Nanobody design against Ribonuclease P protein component 1

The target is Ribonuclease P protein component 1 from Candidatus Woesearchaeota archaeon.

Target sequence: MEKNVDILRGEFIGKQVKALNKGTEGKIIDESKNSFLIRTKNNMKKRLLKQNALFELKLKSGNALIDGNSILMKPEDRIKIRKPAQRVPKI

Starting nanobody, numbered sequentially along the chain: QVQLVESGGGSVQAGGSLRLSCAASGTTFSSMTVGWFRQAPGKEREGVAALDPLFNIKYYADSVKGRFTVSLDNAKNTVYLQMNSLKPEDTALYYCAATRRSIFEPFKPEEYDYWGQGTQVTVSA

Computed backbone of the complex, before any changes:
Amino acid sequence: MEKNVDILRGEFIGKQVKALNKGTEGKIIDESKNSFLIRTKNNMKKRLLKQNALFELKLKSGNALIDGNSILMKPEDRIKIRKPAQRVPKI
Amino acid sequence: QVQLVESGGGSVQAGGSLRLSCAASGTTFSSMTVGWFRQAPGKEREGVAALDPLFNIKYYADSVKGRFTVSLDNAKNTVYLQMNSLKPEDTALYYCAATRRSIFEPFKPEEYDYWGQGTQVTVSA
Repeated sequence: MEKNVDILRGEFIGKQVKALNKGTEGKIIDESKNSFLIRTKNNMKKRLLKQNALFELKLKSGNALIDGNSILMKPEDRIKIRKPAQRVPKI
Repeated sequence: QVQLVESGGGSVQAGGSLRLSCAASGTTFSSMTVGWFRQAPGKEREGVAALDPLFNIKYYADSVKGRFTVSLDNAKNTVYLQMNSLKPEDTALYYCAATRRSIFEPFKPEEYDYWGQGTQVTVSA
């Protein structure tokens, strides 16, 4: 079995996020149960609380709209609800 | 035993609207990630929208942002794709896809385990 712990922790890390109800935005550098830690364009670290927030994450070819209340959990615990994605060809 | 059946396709003039439906049997969408894909003749299948109802996450490709809306009706076990302001380049065979797994790339077809047969959408100028 191959575990990819970085993928499980990095689901949102590295993505550009905007808190739509506050206008705060930046690149996600870490995630906890209750918050994202972001780096703004001015190279400042800020913490975005998930509770009662609506986020827009920029993806490679699109975006994701996320209700912060629905992800009030550690990224590791979020993955436990479902199997991790598998893209290895079947033998 | 999971089956996905799309409906709601058809022909419409540019600027018009259509609503696609994807009904599931043998499973419950509320526990699945559901994606909408499309394929025009001579092109690769591309993702246009997806929904993860467990975490209330909605995904949209840049080409459809602001025009398409994905939603789930739990009572009918049906996912919808509302398509507004349609353009000729939206012409394609549209597929519903689903998986019980977490996804990391919502527009990669390889992440989805179940697929419908598709419904045709044709947008004339």

All structures and binding outcomes here are computed predictions, not experimental measurements.

1. Predicted affinity after swapping the binder's serine 31 to alanine and lysine 58 to serine stands below that of the parent, the starting nanobody. The original residues hydrogen-bond through their backbones to target Arg82 and Leu65, respectively. The replacements could in principle do likewise, and the variant has no reliable pose, so the contacts leave the loss unexplained.

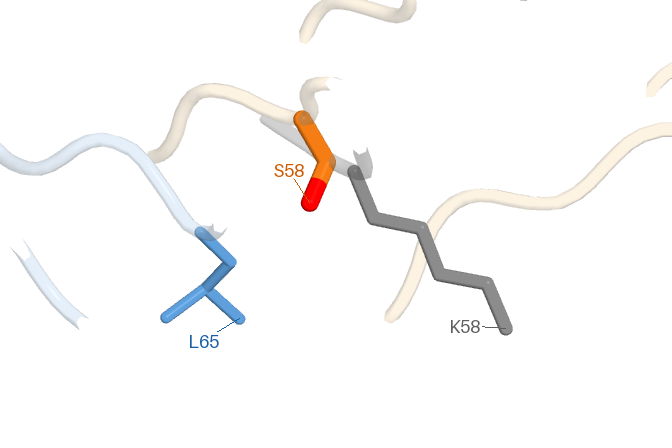
Lysine 58 to serine beside target Leu65, with the old side chain gray, the new one orange and target residues blue. The close-ups each come from a single predicted structure, whose polar contacts are dashed; the text goes by what most predictions agree on, which may be fewer bonds.

2. Per the model, changing phenylalanine 55 to valine, tyrosine 59 to phenylalanine and glutamate 110 to valine probably lowers affinity sharply. In the parent's CDR2, Phe55 rests against target Ile71, Met73, Arg78 and Ile81, and Tyr59 against target Leu59 and Ala64, while Glu110 has no lasting contact. No convincing complex forms, perhaps partly because valine cannot span the ring's patch.

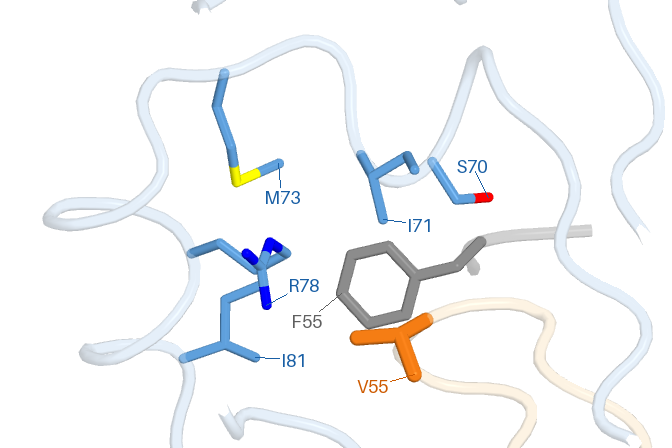
Phenylalanine 55 to valine, with target Ile71, Met73, Arg78 and Ile81.

3. For the variant with phenylalanine 55 to leucine and serine 102 to asparagine, predicted affinity stays about level with the parent's. Leu55 loses target Ile71 but keeps Met73, Arg78 and Ile81, suggesting that an aromatic ring is optional. The pose shifts, and Asn102 only grazes target Arg9 and Ile81, whereas serine lay against Arg82. Neither swap is kept.

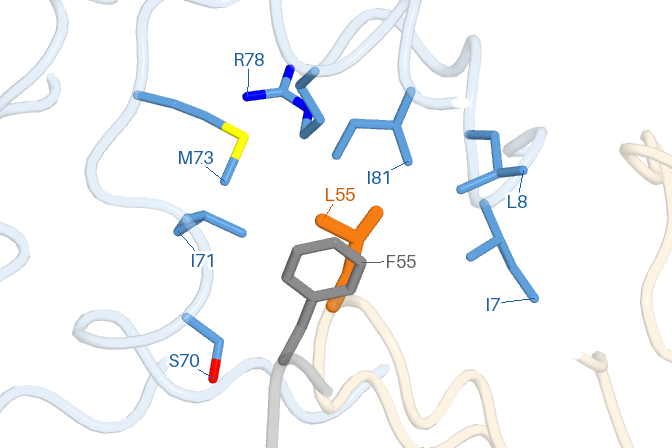
Phenylalanine 55 to leucine, with target Ile71, Met73, Arg78 and Ile81.

4. On swapping methionine 32 to glutamate and phenylalanine 104 to tyrosine, affinity is expected to decrease. The parent's Met32 brushes target Arg82, and its Phe104 leans on target Glu11. A glutamate near arginine looks attractive, but the model finds no dependable pose, leaving the cause unclear.

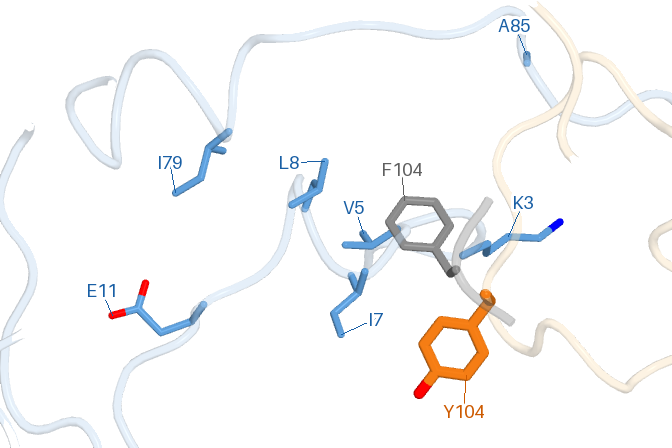
Phenylalanine 104 to tyrosine near target Ile7, Leu8 and Glu11.

5. Introduced together, threonine 33 to isoleucine, phenylalanine 104 to arginine and glutamate 110 to serine are a predicted improvement for binding. In CDR1, Ile33 replaces a hydrogen bond to target Arg82 with packing. In CDR3, Arg104 skims target Leu8 instead of meeting Glu11, and position 110 still has no steady partner. Binder Ser31 loses its bond to target Arg82, and binder Asp62 its salt bridge to target Lys58, so the contacts do not readily explain the gain. This variant becomes the parent.

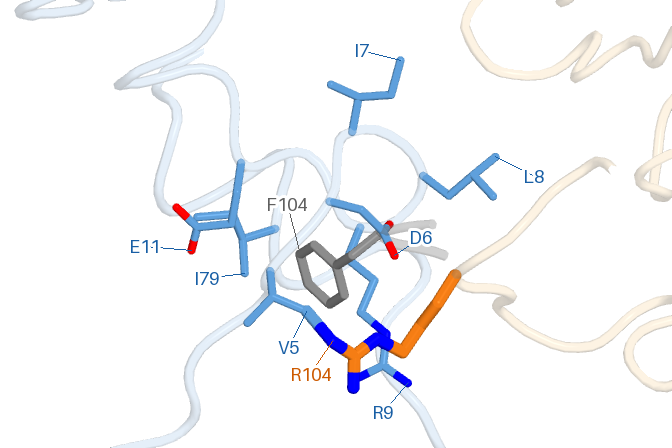
Phenylalanine 104 to arginine near target Leu8, Arg9 and Glu11.

6. Modelled affinity after changing isoleucine 33 to valine and tyrosine 59 to arginine stands far below the parent's. No trustworthy pose emerges. Valine offers less surface to target Arg82, and arginine brings charge to the nonpolar target Leu59 and Ala64, so either could be responsible.

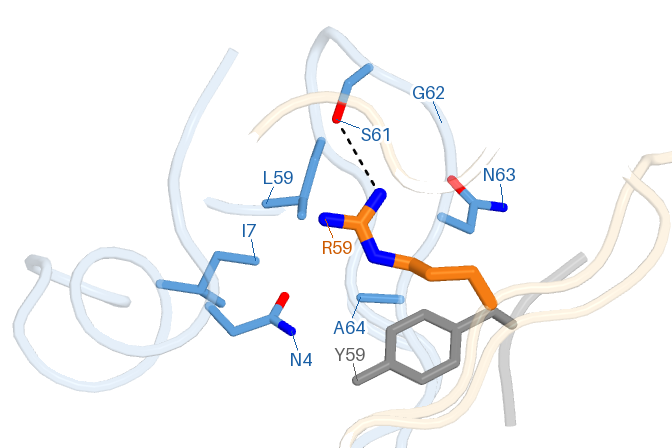
Tyrosine 59 to arginine, with target Leu59, Asn63 and Ala64.

7. According to the model, swapping phenylalanine 55 to leucine and arginine 100 to aspartate probably boosts affinity. Arg100 had no stable partner, whereas Asp100 forms a salt bridge with target Lys83. Leu55 holds target Met73, Arg78 and Ile81, and binder Ser31 regains its bond to target Arg82. Charge reversal beside this basic loop is a plausible cause, though it is not tested alone. Both swaps carry forward.

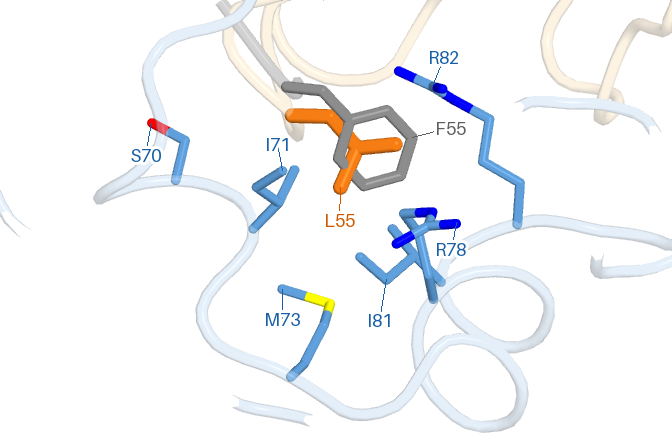
Phenylalanine 55 to leucine among target Met73, Arg78 and Ile81.

8. With phenylalanine 29 to leucine and methionine 32 to serine, computed affinity stays roughly level. Position 29 makes no lasting contact either way. Ser32 turns a glancing touch on target Arg82 into a backbone hydrogen bond, without evident benefit, and the parent is retained.

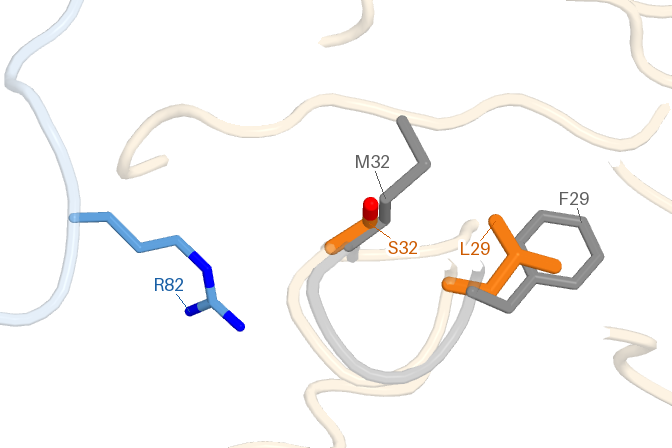
Methionine 32 to serine and phenylalanine 29 to leucine, with target Arg82.

9. After swapping tyrosine 59 to alanine and arginine 104 to leucine, affinity is predicted to decrease. Ala59 still reaches target Ala64 but not Leu59, and binder Tyr60 stops packing against target Leu65. Leu104 gives up arginine's contact with target Ala85 and only brushes Arg9. Thinner packing at either site could account for the drop.

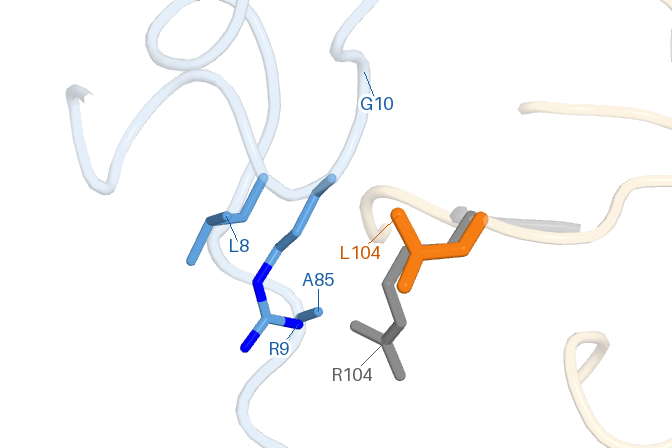
Arginine 104 to leucine near target Arg9 and Ala85.

10. In this binder, leucine 55 to serine with serine 102 to alanine is a large predicted setback. The model cannot place the variant reliably. Serine is probably too small and polar to replace leucine against target Met73, Arg78 and Ile81. Alanine also lacks the hydroxyl with which Ser102, in this parent, bonds to the backbone of target Lys83.

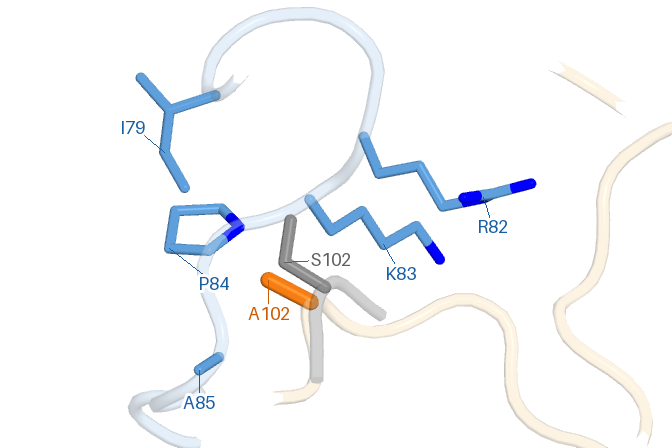
Serine 102 to alanine, overlaid on the parent's pose, with target Arg82 and Lys83.

11. Predicted affinity after changing leucine 54 to proline and serine 102 to asparagine lies far below the parent's. Leu54 nestled against target Ile81 and Arg82, while proline scarcely reaches Arg9. Asn102 exchanges the bonds to target Lys83 for packing against Ile7 and Arg82. Binder Asp52 and Leu55 pick up target Arg9, and binder Asp62 leaves target Ser61, suggesting a broad rearrangement, perhaps because proline constrains CDR2.

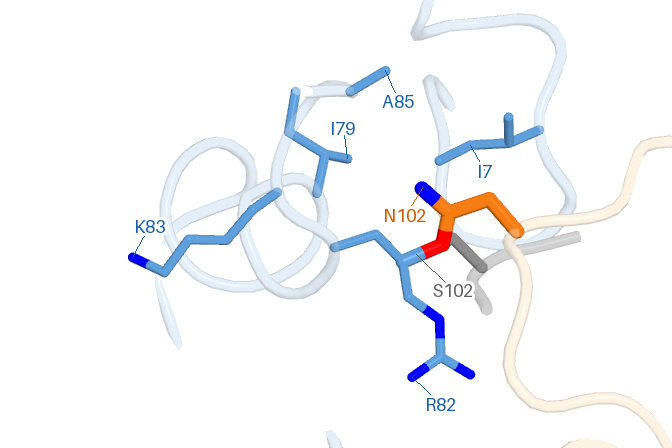
Serine 102 to asparagine, with target Ile7, Arg82 and Lys83.

12. Per the model, proline 53 to alanine with serine 102 to asparagine probably raises affinity. Ala53, like proline, hardly contacts target Arg82. Asn102 keeps the main-chain bond with target Lys83, and its longer side chain bonds to the backbone of target Ile79. Binder Met32 gains a backbone bond to target Arg82, while binder Asn56 lets go of target Asp67. Given variants 3 and 11, any benefit from asparagine seems to depend on its context. This is the new parent.

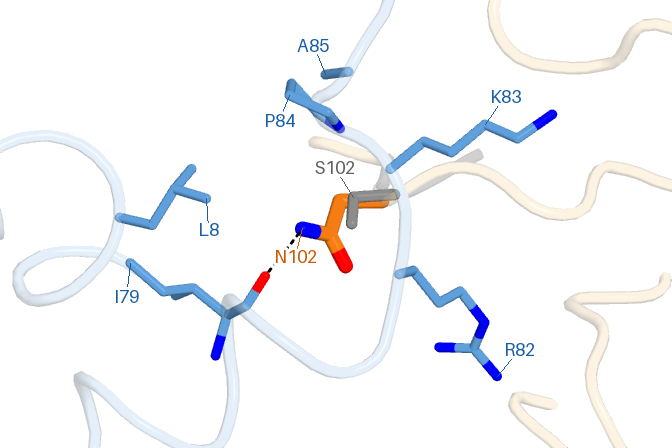
Serine 102 to asparagine, with target Ile79, Arg82 and Lys83.

13. For leucine 55 to glycine with asparagine 102 to phenylalanine, computed affinity falls steeply. There is no credible pose to inspect. Glycine removes a side chain that now covers target Ile71 as well as Met73, Arg78 and Ile81, and phenylalanine cannot reproduce the amide's bond to target Ile79. Both losses may matter.

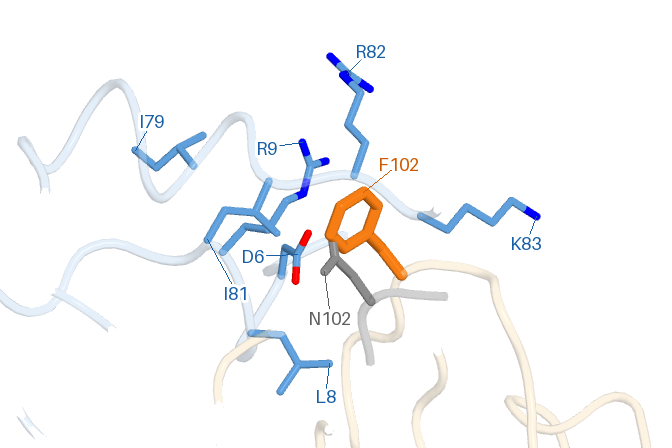
Asparagine 102 to phenylalanine near target Ile79, Arg82 and Lys83.

14. On changing leucine 55 to isoleucine and tyrosine 59 to lysine, affinity is expected to decrease greatly. The model settles on no clear complex. Isoleucine branches closer to the backbone and may fit poorly around target Met73 and Ile81, while lysine puts a charge where a ring covered target Leu59 and Ala64.

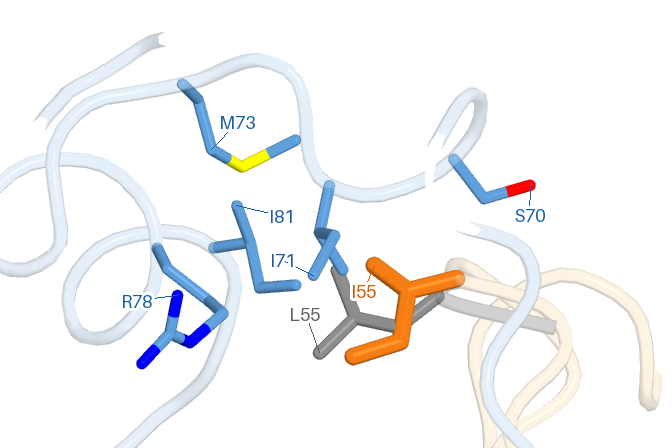
Leucine 55 to isoleucine, overlaid on the parent's pose, with target Met73, Arg78 and Ile81.

15. Modelled with the target, the variant carrying serine 31 to asparagine and aspartate 100 to threonine seemingly binds about as well as the parent. Asn31 preserves the backbone bond to target Arg82. Thr100 loses the salt bridge to target Lys83, and binder Arg101 its packing there, while binder Arg104 settles against target Ala85. The bridge thus appears dispensable here. The parent stays.

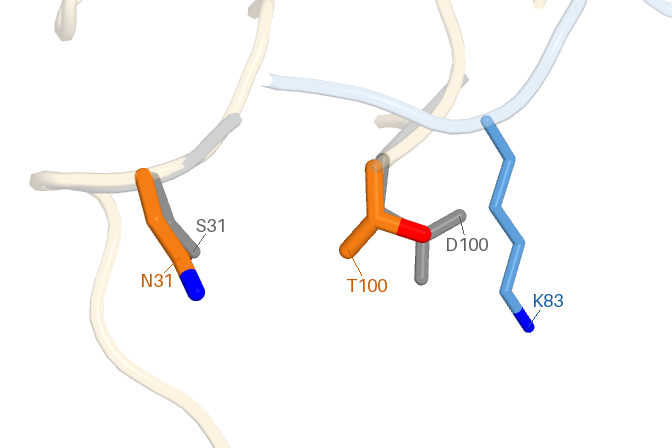
Aspartate 100 to threonine and serine 31 to asparagine, with target Lys83.

16. Introduced together, leucine 54 to valine and aspartate 100 to lysine are a major setback for predicted binding. Val54 keeps target Ile81 but loses Arg82. Lys100 finds no steady partner, and target Lys83 loses its salt bridge, its packing with binder Arg101 and its backbone bond with binder Asn102. Shorter reach at 54 and charge repulsion at 100 are both reasonable suspects.

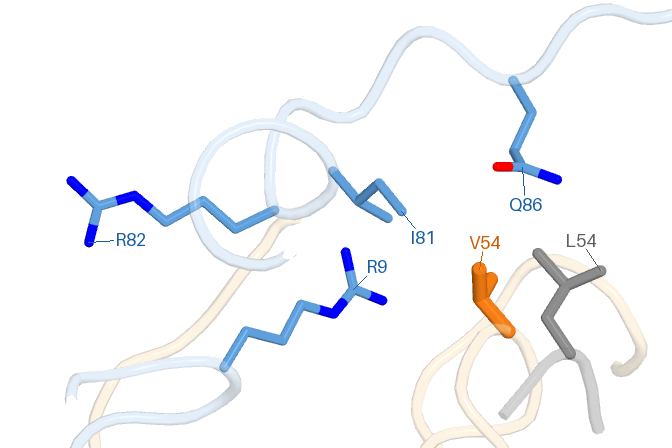
Leucine 54 to valine beside target Ile81 and Arg82.

17. Computed affinity after swapping isoleucine 33 to phenylalanine and asparagine 102 to phenylalanine stands far below the parent's. No reliable pose results. A ring may crowd the spot where Ile33 meets target Arg82, and Phe102 has no polar side chain to offer the backbone of target Ile79.

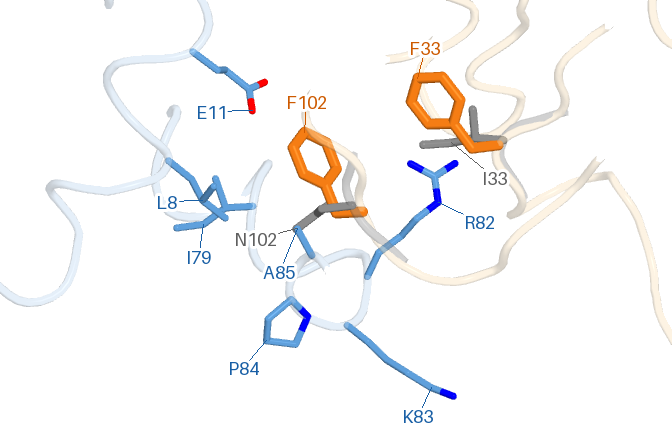
Asparagine 102 to phenylalanine and isoleucine 33 to phenylalanine, overlaid on the parent's pose, with target Ile79 and Arg82.

18. The model indicates that isoleucine 57 to phenylalanine with tyrosine 59 to asparagine probably lowers affinity severely. In the parent, Ile57 sits against target Ile66, and Tyr59 against target Leu59 and Ala64. The variant's placement is uncertain, but extra bulk at 57 or lost nonpolar surface at 59 could spoil the fit along these strands.

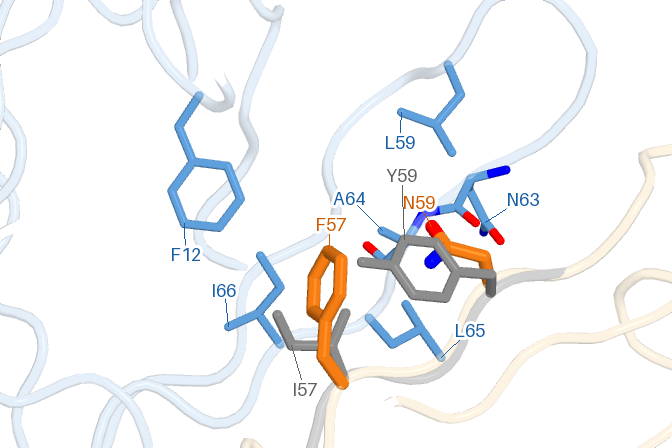
Isoleucine 57 to phenylalanine and tyrosine 59 to asparagine, overlaid on the parent's pose, with target Leu59, Ala64 and Ile66.

The best design overall is variant 12, predicted to bind far better than the starting nanobody, with a confidently modelled interface. It differs from the start by Ile33, Ala53, Leu55, Asp100, Asn102, Arg104 and Ser110.

Final sequence: QVQLVESGGGSVQAGGSLRLSCAASGTTFSSMIVGWFRQAPGKEREGVAALDALLNIKYYADSVKGRFTVSLDNAKNTVYLQMNSLKPEDTALYYCAATDRNIREPFKPSEYDYWGQGTQVTVSA

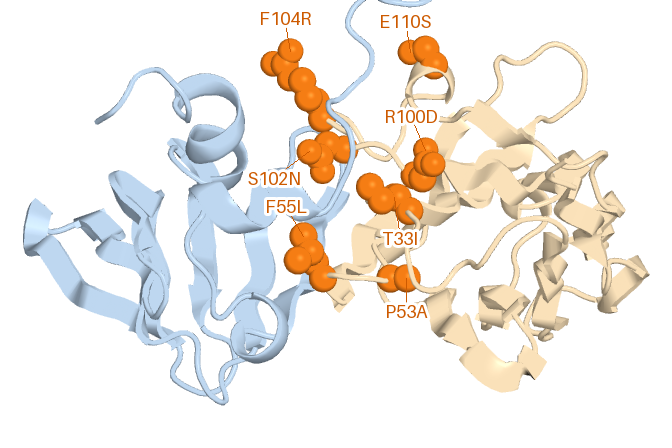
The final complex, with the target pale blue, the binder pale orange and side chains that differ from the start as orange spheres.

The predictions favor a binder that holds three neighboring regions, although every swap comes with others, so individual preferences are inferred. Along the target's strand edge, binder Lys58, Tyr60 and Asp62 pair backbones with target Leu65, Asn63 and Ser61, supported by packing from binder Ile57 and Tyr59. On the helical patch around target Met73 and Ile81, sizeable hydrophobic side chains are favored: leucine at binder position 54, and leucine or phenylalanine at 55. At the basic loop, binder Ile33 and Asp52 give target Arg82 packing and a countercharge, position 100 suits aspartate or neutral threonine, and 102 suits a small hydrogen-bonding residue, asparagine or serine.

The predictions argue against replacing binder Tyr59, since every variant that does so fares worse. They also discourage tiny or beta-branched residues at 55, proline or valine at 54, valine or phenylalanine at 33, phenylalanine at 102, and positive charge at 100.